# Side-chain replacements in a minibinder directed at a helicase

Target helicase sequence, possibly a single domain of the protein: MHRVSRFFQPLPCSPKPIKHLYLLKCEITGLYKIGSTTGDVRVRINKLYSNSHAFQRSIKTVKVWEGCGFCEYYILQCLEKLRTPHPFYSNGHTEWFKYTSDESSLIRTVESIISSFK

Starting 85-residue minibinder: QKELEEVVDRLVDEELKKLFDYYNKKYGVNLDFEEVKKIAKEEVLSFLYKNARKLDLNEENIEILRKLTRGFVIDVLEEEVKKAQ

Structure prediction before any mutation:
Amino acid sequence: MHRVSRFFQPLPCSPKPIKHLYLLKCEITGLYKIGSTTGDVRVRINKLYSNSHAFQRSIKTVKVWEGCGFCEYYILQCLEKLRTPHPFYSNGHTEWFKYTSDESSLIRTVESIISSFK
Amino acid sequence: QKELEEVVDRLVDEELKKLFDYYNKKYGVNLDFEEVKKIAKEEVLSFLYKNARKLDLNEENIEILRKLTRGFVIDVLEEEVKKAQ
């Protein structure tokens, strides 16, 4: 047990930034990625894949759920069995997964998970 | 890997052939095919050597490489057009 954390008061600071949940598709592999960001999703994509404009361009933003970024870890756990390594990216922070049904079905699945979390 | 370089050479050639005349006509430039191909091939291979893990050259992965290669070819064409204008 970390006793110091019981008495530690975070500085009275600005409200915690609202995180948005995003679903990306890599069009060259057909793989999907779940993530969250406080800022613009395209800016996030460009930072994540800054070494290739061609790869950045291959990343489609499928959907953004504003304010739902708190669900990210839970959604990743629900989709863990679909997790698939990306053939070109060895970055351990990147969570890609394969979904063999249609994209609308994936969106509904993510939305169902978000609803169950609330 | 010599086999990967041969595949990339073929893919760059094929994808560039699809777009080359279109870009020259659309932007009123006269780019050199072999020069553009050389640049694109070098960029694709550099990306793959830095980023790709082990990549089997099966049919599925070759088509993934083709899609990536097309993106690089487009980027190189756009940059070379910009330089020629």

The site comprised a helical stretch of the target around Ala54 and Arg57, together with loops bearing Ile28, Asn51, Ser52 and Pro87 to Tyr89. The binder met it mainly through helices 2 and 3, gathering nonpolar side chains around target Phe88. All structures and binding effects were computed, by modelling each complex and rating its interface, and none was measured. Each step altered the incumbent, the best design up to that point.

## D75R

The replacement D75R, in binder helix 3, was predicted to diminish binding. Asp75 had formed a salt bridge with target Arg57 and a hydrogen bond to the backbone of target Ala54. The variant could not be placed reliably, perhaps because arginine brought like charges together.

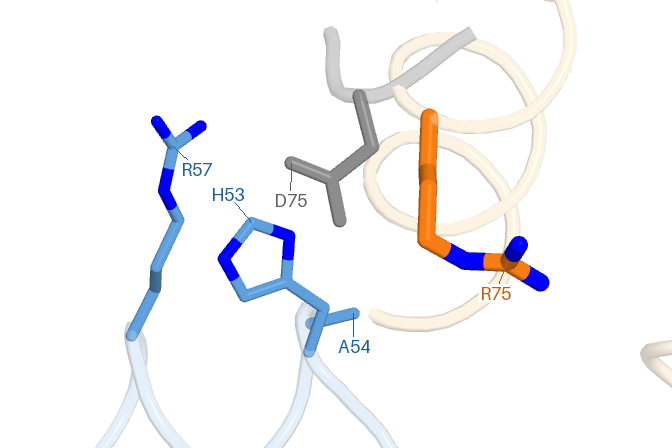
D75R beside target His53, Ala54 and Arg57, with the old side chain gray, the new one orange and target residues blue. In every panel, a dashed line is a polar contact in that particular model; some don't hold up in repeat predictions, and the text doesn't count them.

## D75H

D75H also ranked worse, leaving the starting design as the incumbent. Its binding geometry was again uncertain. A largely neutral histidine probably could not reproduce the carboxylate's pairing with target Arg57, which made loss of negative charge an explanation common to both replacements.

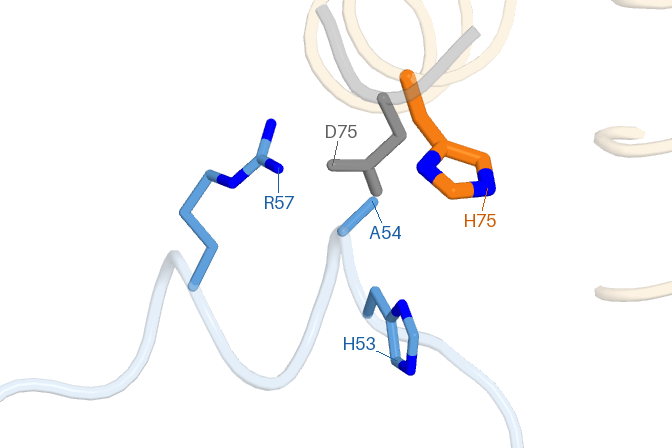
D75H with target His53, Ala54 and Arg57.

## F72V

F72V, in helix 3, was predicted to boost binding and was carried forward. Phenylalanine had rested against target Ala54, which valine only grazed. Elsewhere, binder Phe47 gained target Asn51 and Phe55 as neighbours and binder Asn51 reached target Tyr89, while binder Arg53 lost target Ser90. The smaller side chain may have let helix 2 settle closer.

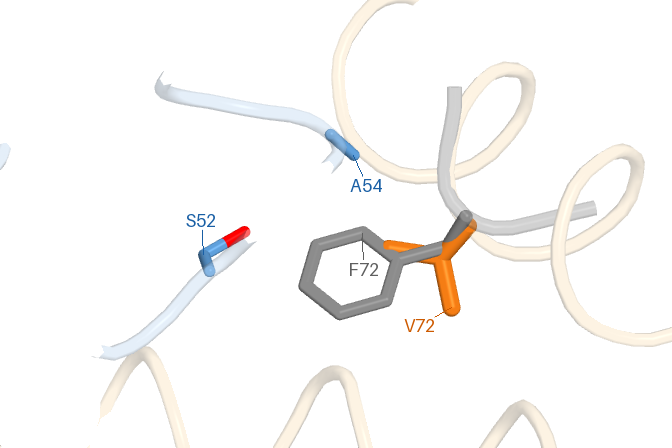
F72V near target Ser52 and Ala54.

## L68D

With L68D, also in helix 3, the design ranked far worse and was set aside. Leu68 had lain among target Ile28, Ala54, Phe55 and Phe88. No dependable arrangement emerged for the variant, plausibly because burying a carboxylate in this nonpolar patch would strip away its water without supplying a partner.

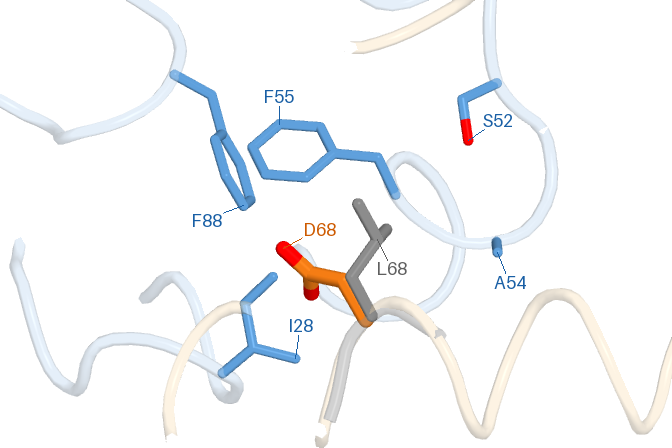
L68D, laid onto the earlier design's pose, with target Ile28, Ser52, Ala54, Phe55 and Phe88.

## F47L

The helix 2 variant F47L was predicted to bind far worse, so Phe47 stayed. Its ring had touched target Asn51, Ser52, Phe55, Phe88 and Tyr89, whereas the leucine variant yielded no trustworthy model of the complex. Hydrophobicity alone appeared insufficient in these aromatic surroundings.

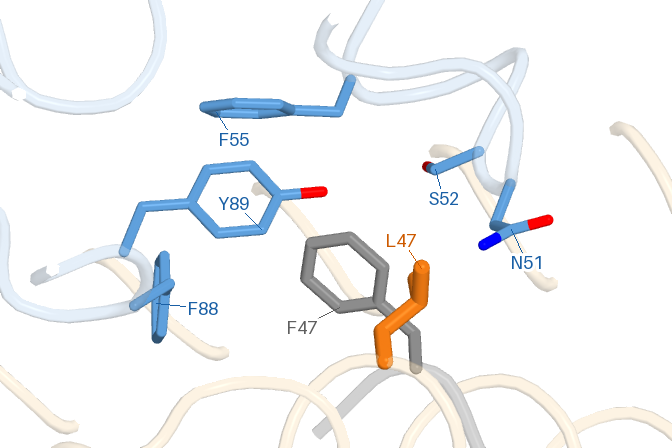
F47L among target Asn51, Ser52, Phe55, Phe88 and Tyr89.

## A52S

A52S, in the loop after helix 2, ranked better and joined F72V in the incumbent. Serine kept alanine's contact with target Phe88 and added a hydrogen bond to the backbone of target Pro87, although binder Ile64 lost touch with that proline. A small hydroxyl probably suited this position because it could reach the backbone without crowding the neighbouring ring.

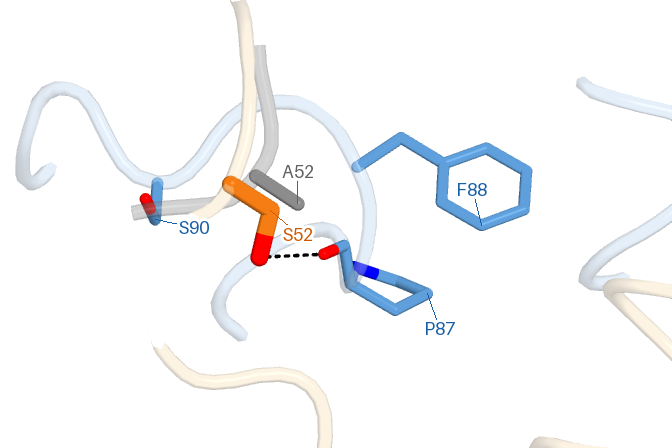
A52S beside target Pro87, Phe88 and Ser90.

## N51D

Predicted binding diminished with N51D in helix 2, and the replacement was dropped. Aspartate still lay against target Tyr89 but lost the hydrogen bond to target Asn51, possibly because a carboxylate, unlike an amide, cannot act as a donor. Binder Ser52 also parted from target Phe88, and binder Asp75 lost a hydrogen bond to target His53.

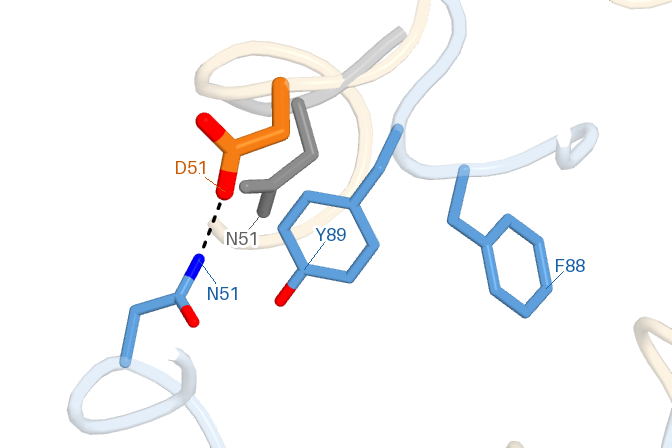
Binder N51D with target Asn51, Phe88 and Tyr89.

## R53K

The loop replacement R53K left the ranking essentially unchanged and was not adopted. Arg53 had no persistent target partner in the incumbent, and lysine merely brushed target Ser90 and Asn91. Exchanging flexible, positive side chains at the rim seemed to matter little.

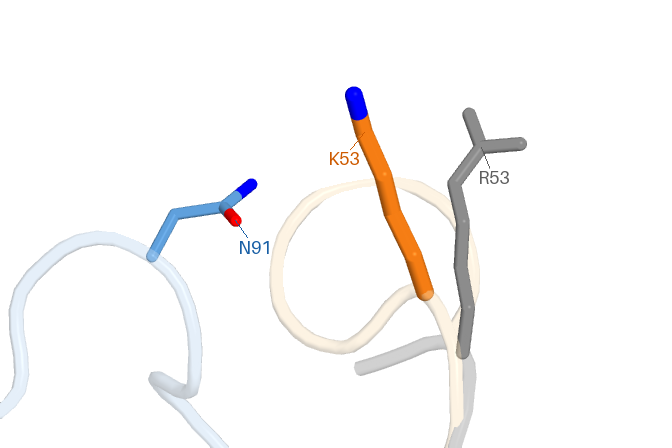
R53K near target Asn91.

## G71Y

G71Y, in helix 3, was predicted to boost binding greatly and became part of the incumbent. Glycine had offered only a backbone hydrogen bond to target Arg57, whereas tyrosine lay against target Glu27, Ile28, Arg57 and Ser58. The ring probably filled vacant space, its hydroxyl suiting the partly polar surroundings.

Other contacts shifted as well. Binder Asn51 gained packing with target Phe88, as did binder Asp75 with target His53 and Ala54. Binder Phe47, Leu55 and Ile64 lost target Asn51, Pro87 and Ile28, respectively.

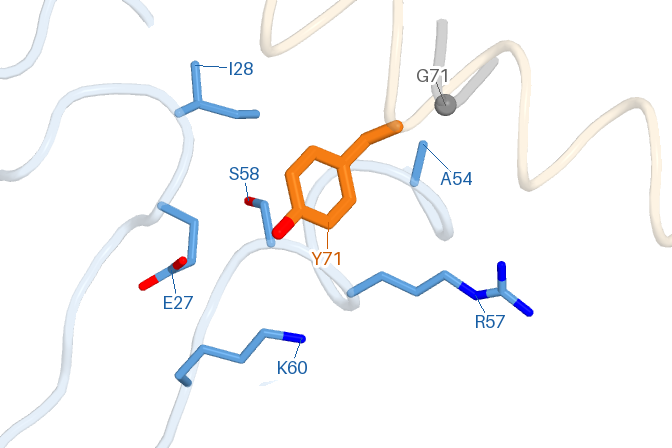
G71Y with target Glu27, Ile28, Ala54, Arg57, Ser58 and Lys60.

## L68F

L68F ranked about level with the incumbent, which kept its leucine. Leu68 now touched target Ile28 and Phe88, and phenylalanine extended this reach to target Ala54 and Phe55. Binder Asp75 also gained a hydrogen bond to the backbone of target Ala54. The patch apparently tolerated a larger nonpolar group, but the added contacts brought no clear predicted benefit.

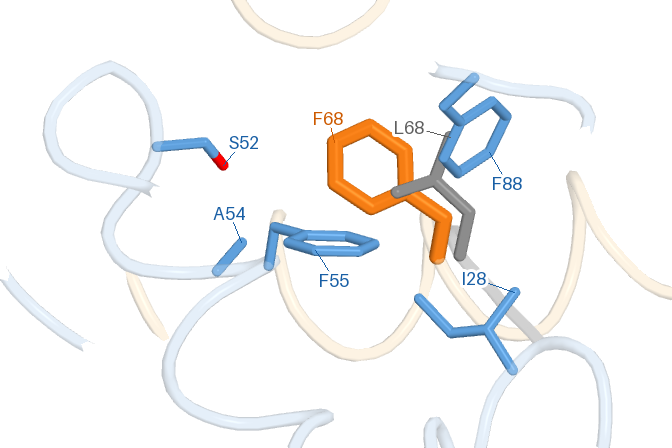
L68F among target Ile28, Ser52, Ala54, Phe55 and Phe88.

## F47E

The F47E variant was predicted to bind much worse and was discarded. Phenylalanine's packing against target Ser52, Phe55 and Phe88 gave way to hydrogen bonds with target Ser52 and Tyr89. Binder Lys50 and Asp75 gained bonds to the target backbone, but the bond between the two chains' Asn51 residues disappeared, as did the packing of binder Val72 and Asp75 against target Ala54. New polar bonds seemingly could not repay the lost aromatic contact.

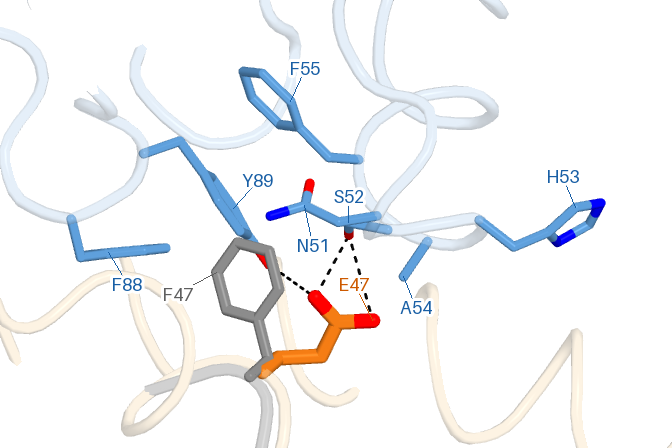
F47E with target Asn51, Ser52, His53, Ala54, Phe55, Phe88 and Tyr89.

## K17R

K17R made no appreciable difference to predicted binding, and the incumbent stood. Neither side chain at this helix 1 position engaged the target consistently, as expected for a residue away from the interface.

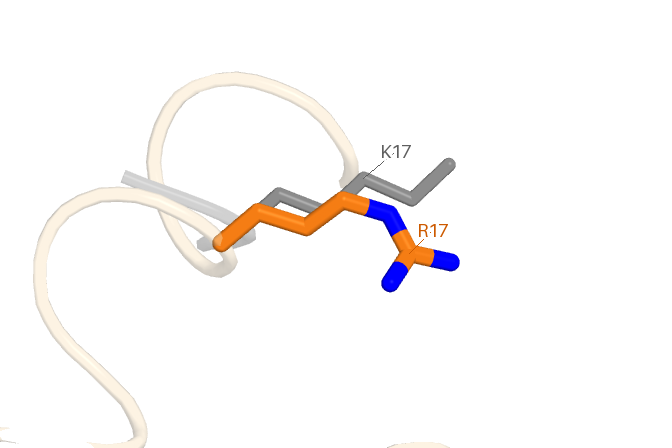
K17R, with no target residue close enough to be drawn.

## F47L with A52S and G71Y present

Repeated on the newer incumbent, F47L again ranked far worse and was not kept. Leucine retained contact with target Ser52 but missed target Phe55 and Phe88, and binder Asp75 lost its packing with target Ala54. The intervening gains had apparently not made the ring dispensable.

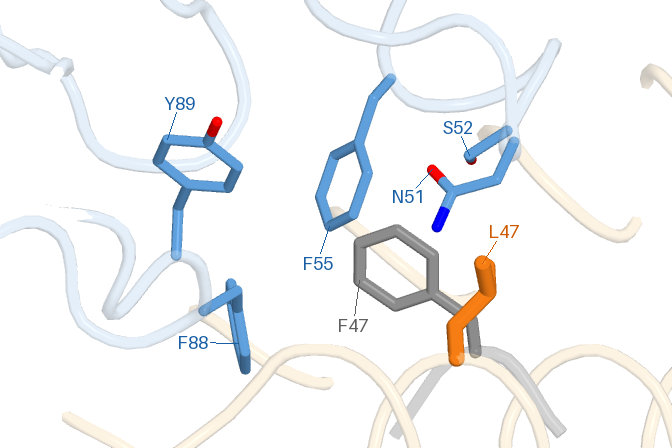
F47L beside target Asn51, Ser52, Phe55, Phe88 and Tyr89.

## F47N

F47N was predicted to diminish binding sharply and was rejected. Asparagine formed a hydrogen bond with target Ser52 but gave up target Phe55 and Phe88, probably the decisive loss. Binder Ser52 left target Phe88, and binder Val72 and Asp75 no longer rested against target Ala54. New contacts from binder Arg53 to target Pro87 and Ser90, and from Asp75 to the target backbone, did not compensate.

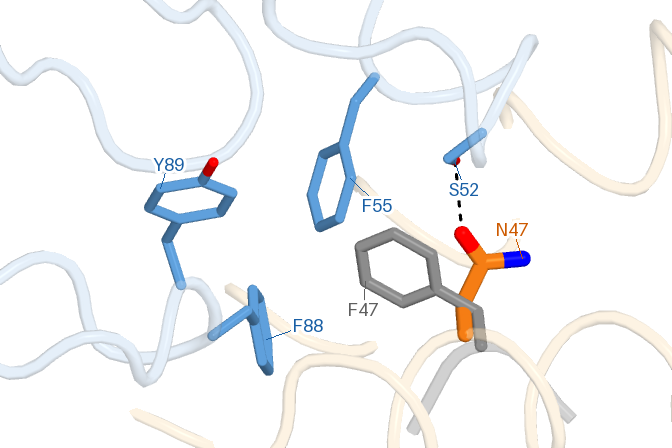
F47N with target Ser52, Phe55, Phe88 and Tyr89.

## F47Y

F47Y ranked far worse than the incumbent, which remained in place. Tyrosine preserved the contacts with target Ser52, Phe55 and Phe88, and only the contact between binder Asn51 and target Phe88 was lost. This hardly explained so large a decline, although the hydroxyl may have been costly to accommodate.

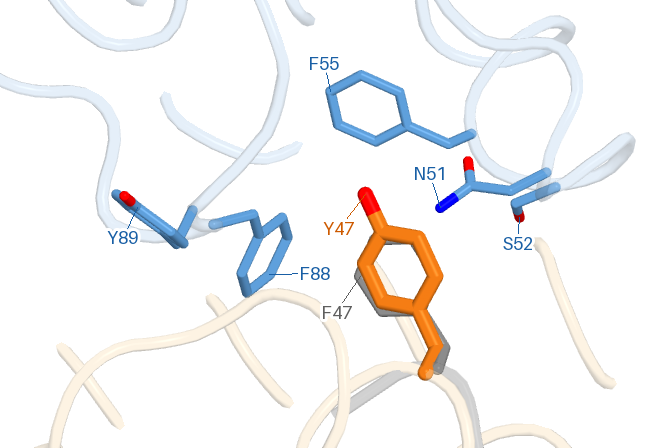
F47Y among target Asn51, Ser52, Phe55, Phe88 and Tyr89.

## Y71A

With Y71A, the design was predicted to bind far worse, so tyrosine was retained. Alanine only skimmed target Ala54, abandoning target Glu27, Ile28, Arg57 and Ser58. Because alanine favours helices, this step suggested that G71Y had helped through its side-chain contacts more than through removal of a flexible glycine.

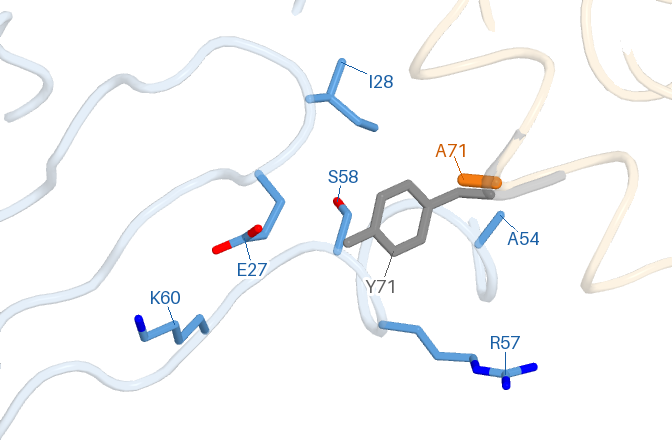
Y71A with target Glu27, Ile28, Ala54, Arg57, Ser58 and Lys60.

## The design carrying A52S, G71Y and F72V

The best design combined these three replacements, ranked far better than the start and had a confidently predicted interface.

Its sequence was: QKELEEVVDRLVDEELKKLFDYYNKKYGVNLDFEEVKKIAKEEVLSFLYKNSRKLDLNEENIEILRKLTRYVVIDVLEEEVKKAQ

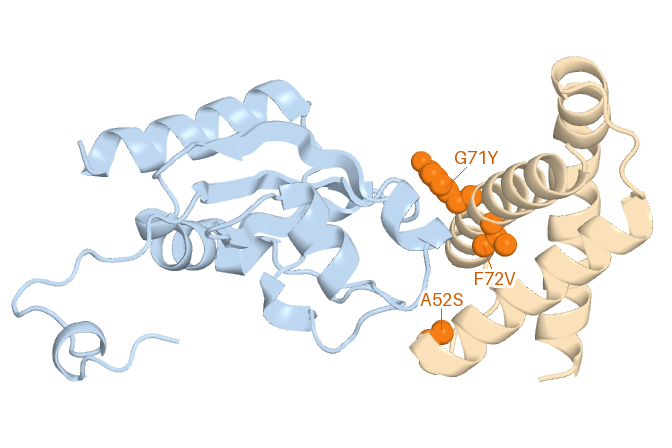
The final complex, with the target pale blue, the binder pale orange and the side chains introduced by A52S, G71Y and F72V as orange spheres.

The predictions favoured a nonpolar core of binder Phe47, Leu48, Ile64 and Leu68 around target Phe88. Position 47 accepted only phenylalanine among the residues tried, whereas position 68 took leucine or phenylalanine. Along helix 3, they favoured a large ring at 71, with tyrosine spanning target Ile28 and Arg57, and a compact valine at 72 beside target Ala54.

Around this core, the preferred binder groups were an amide at 51, facing target Asn51, and a carboxylate at 75, which shared target Arg57 with binder Glu78 in the final model. A small hydroxyl was favoured at 52, although its bond to target Pro87 was not among the final contacts. The predictions argued against aliphatic, polar or hydroxyl-bearing substitutes for Phe47, negative charge at 51 or 68, loss of the acid at 75 and a small residue at 71.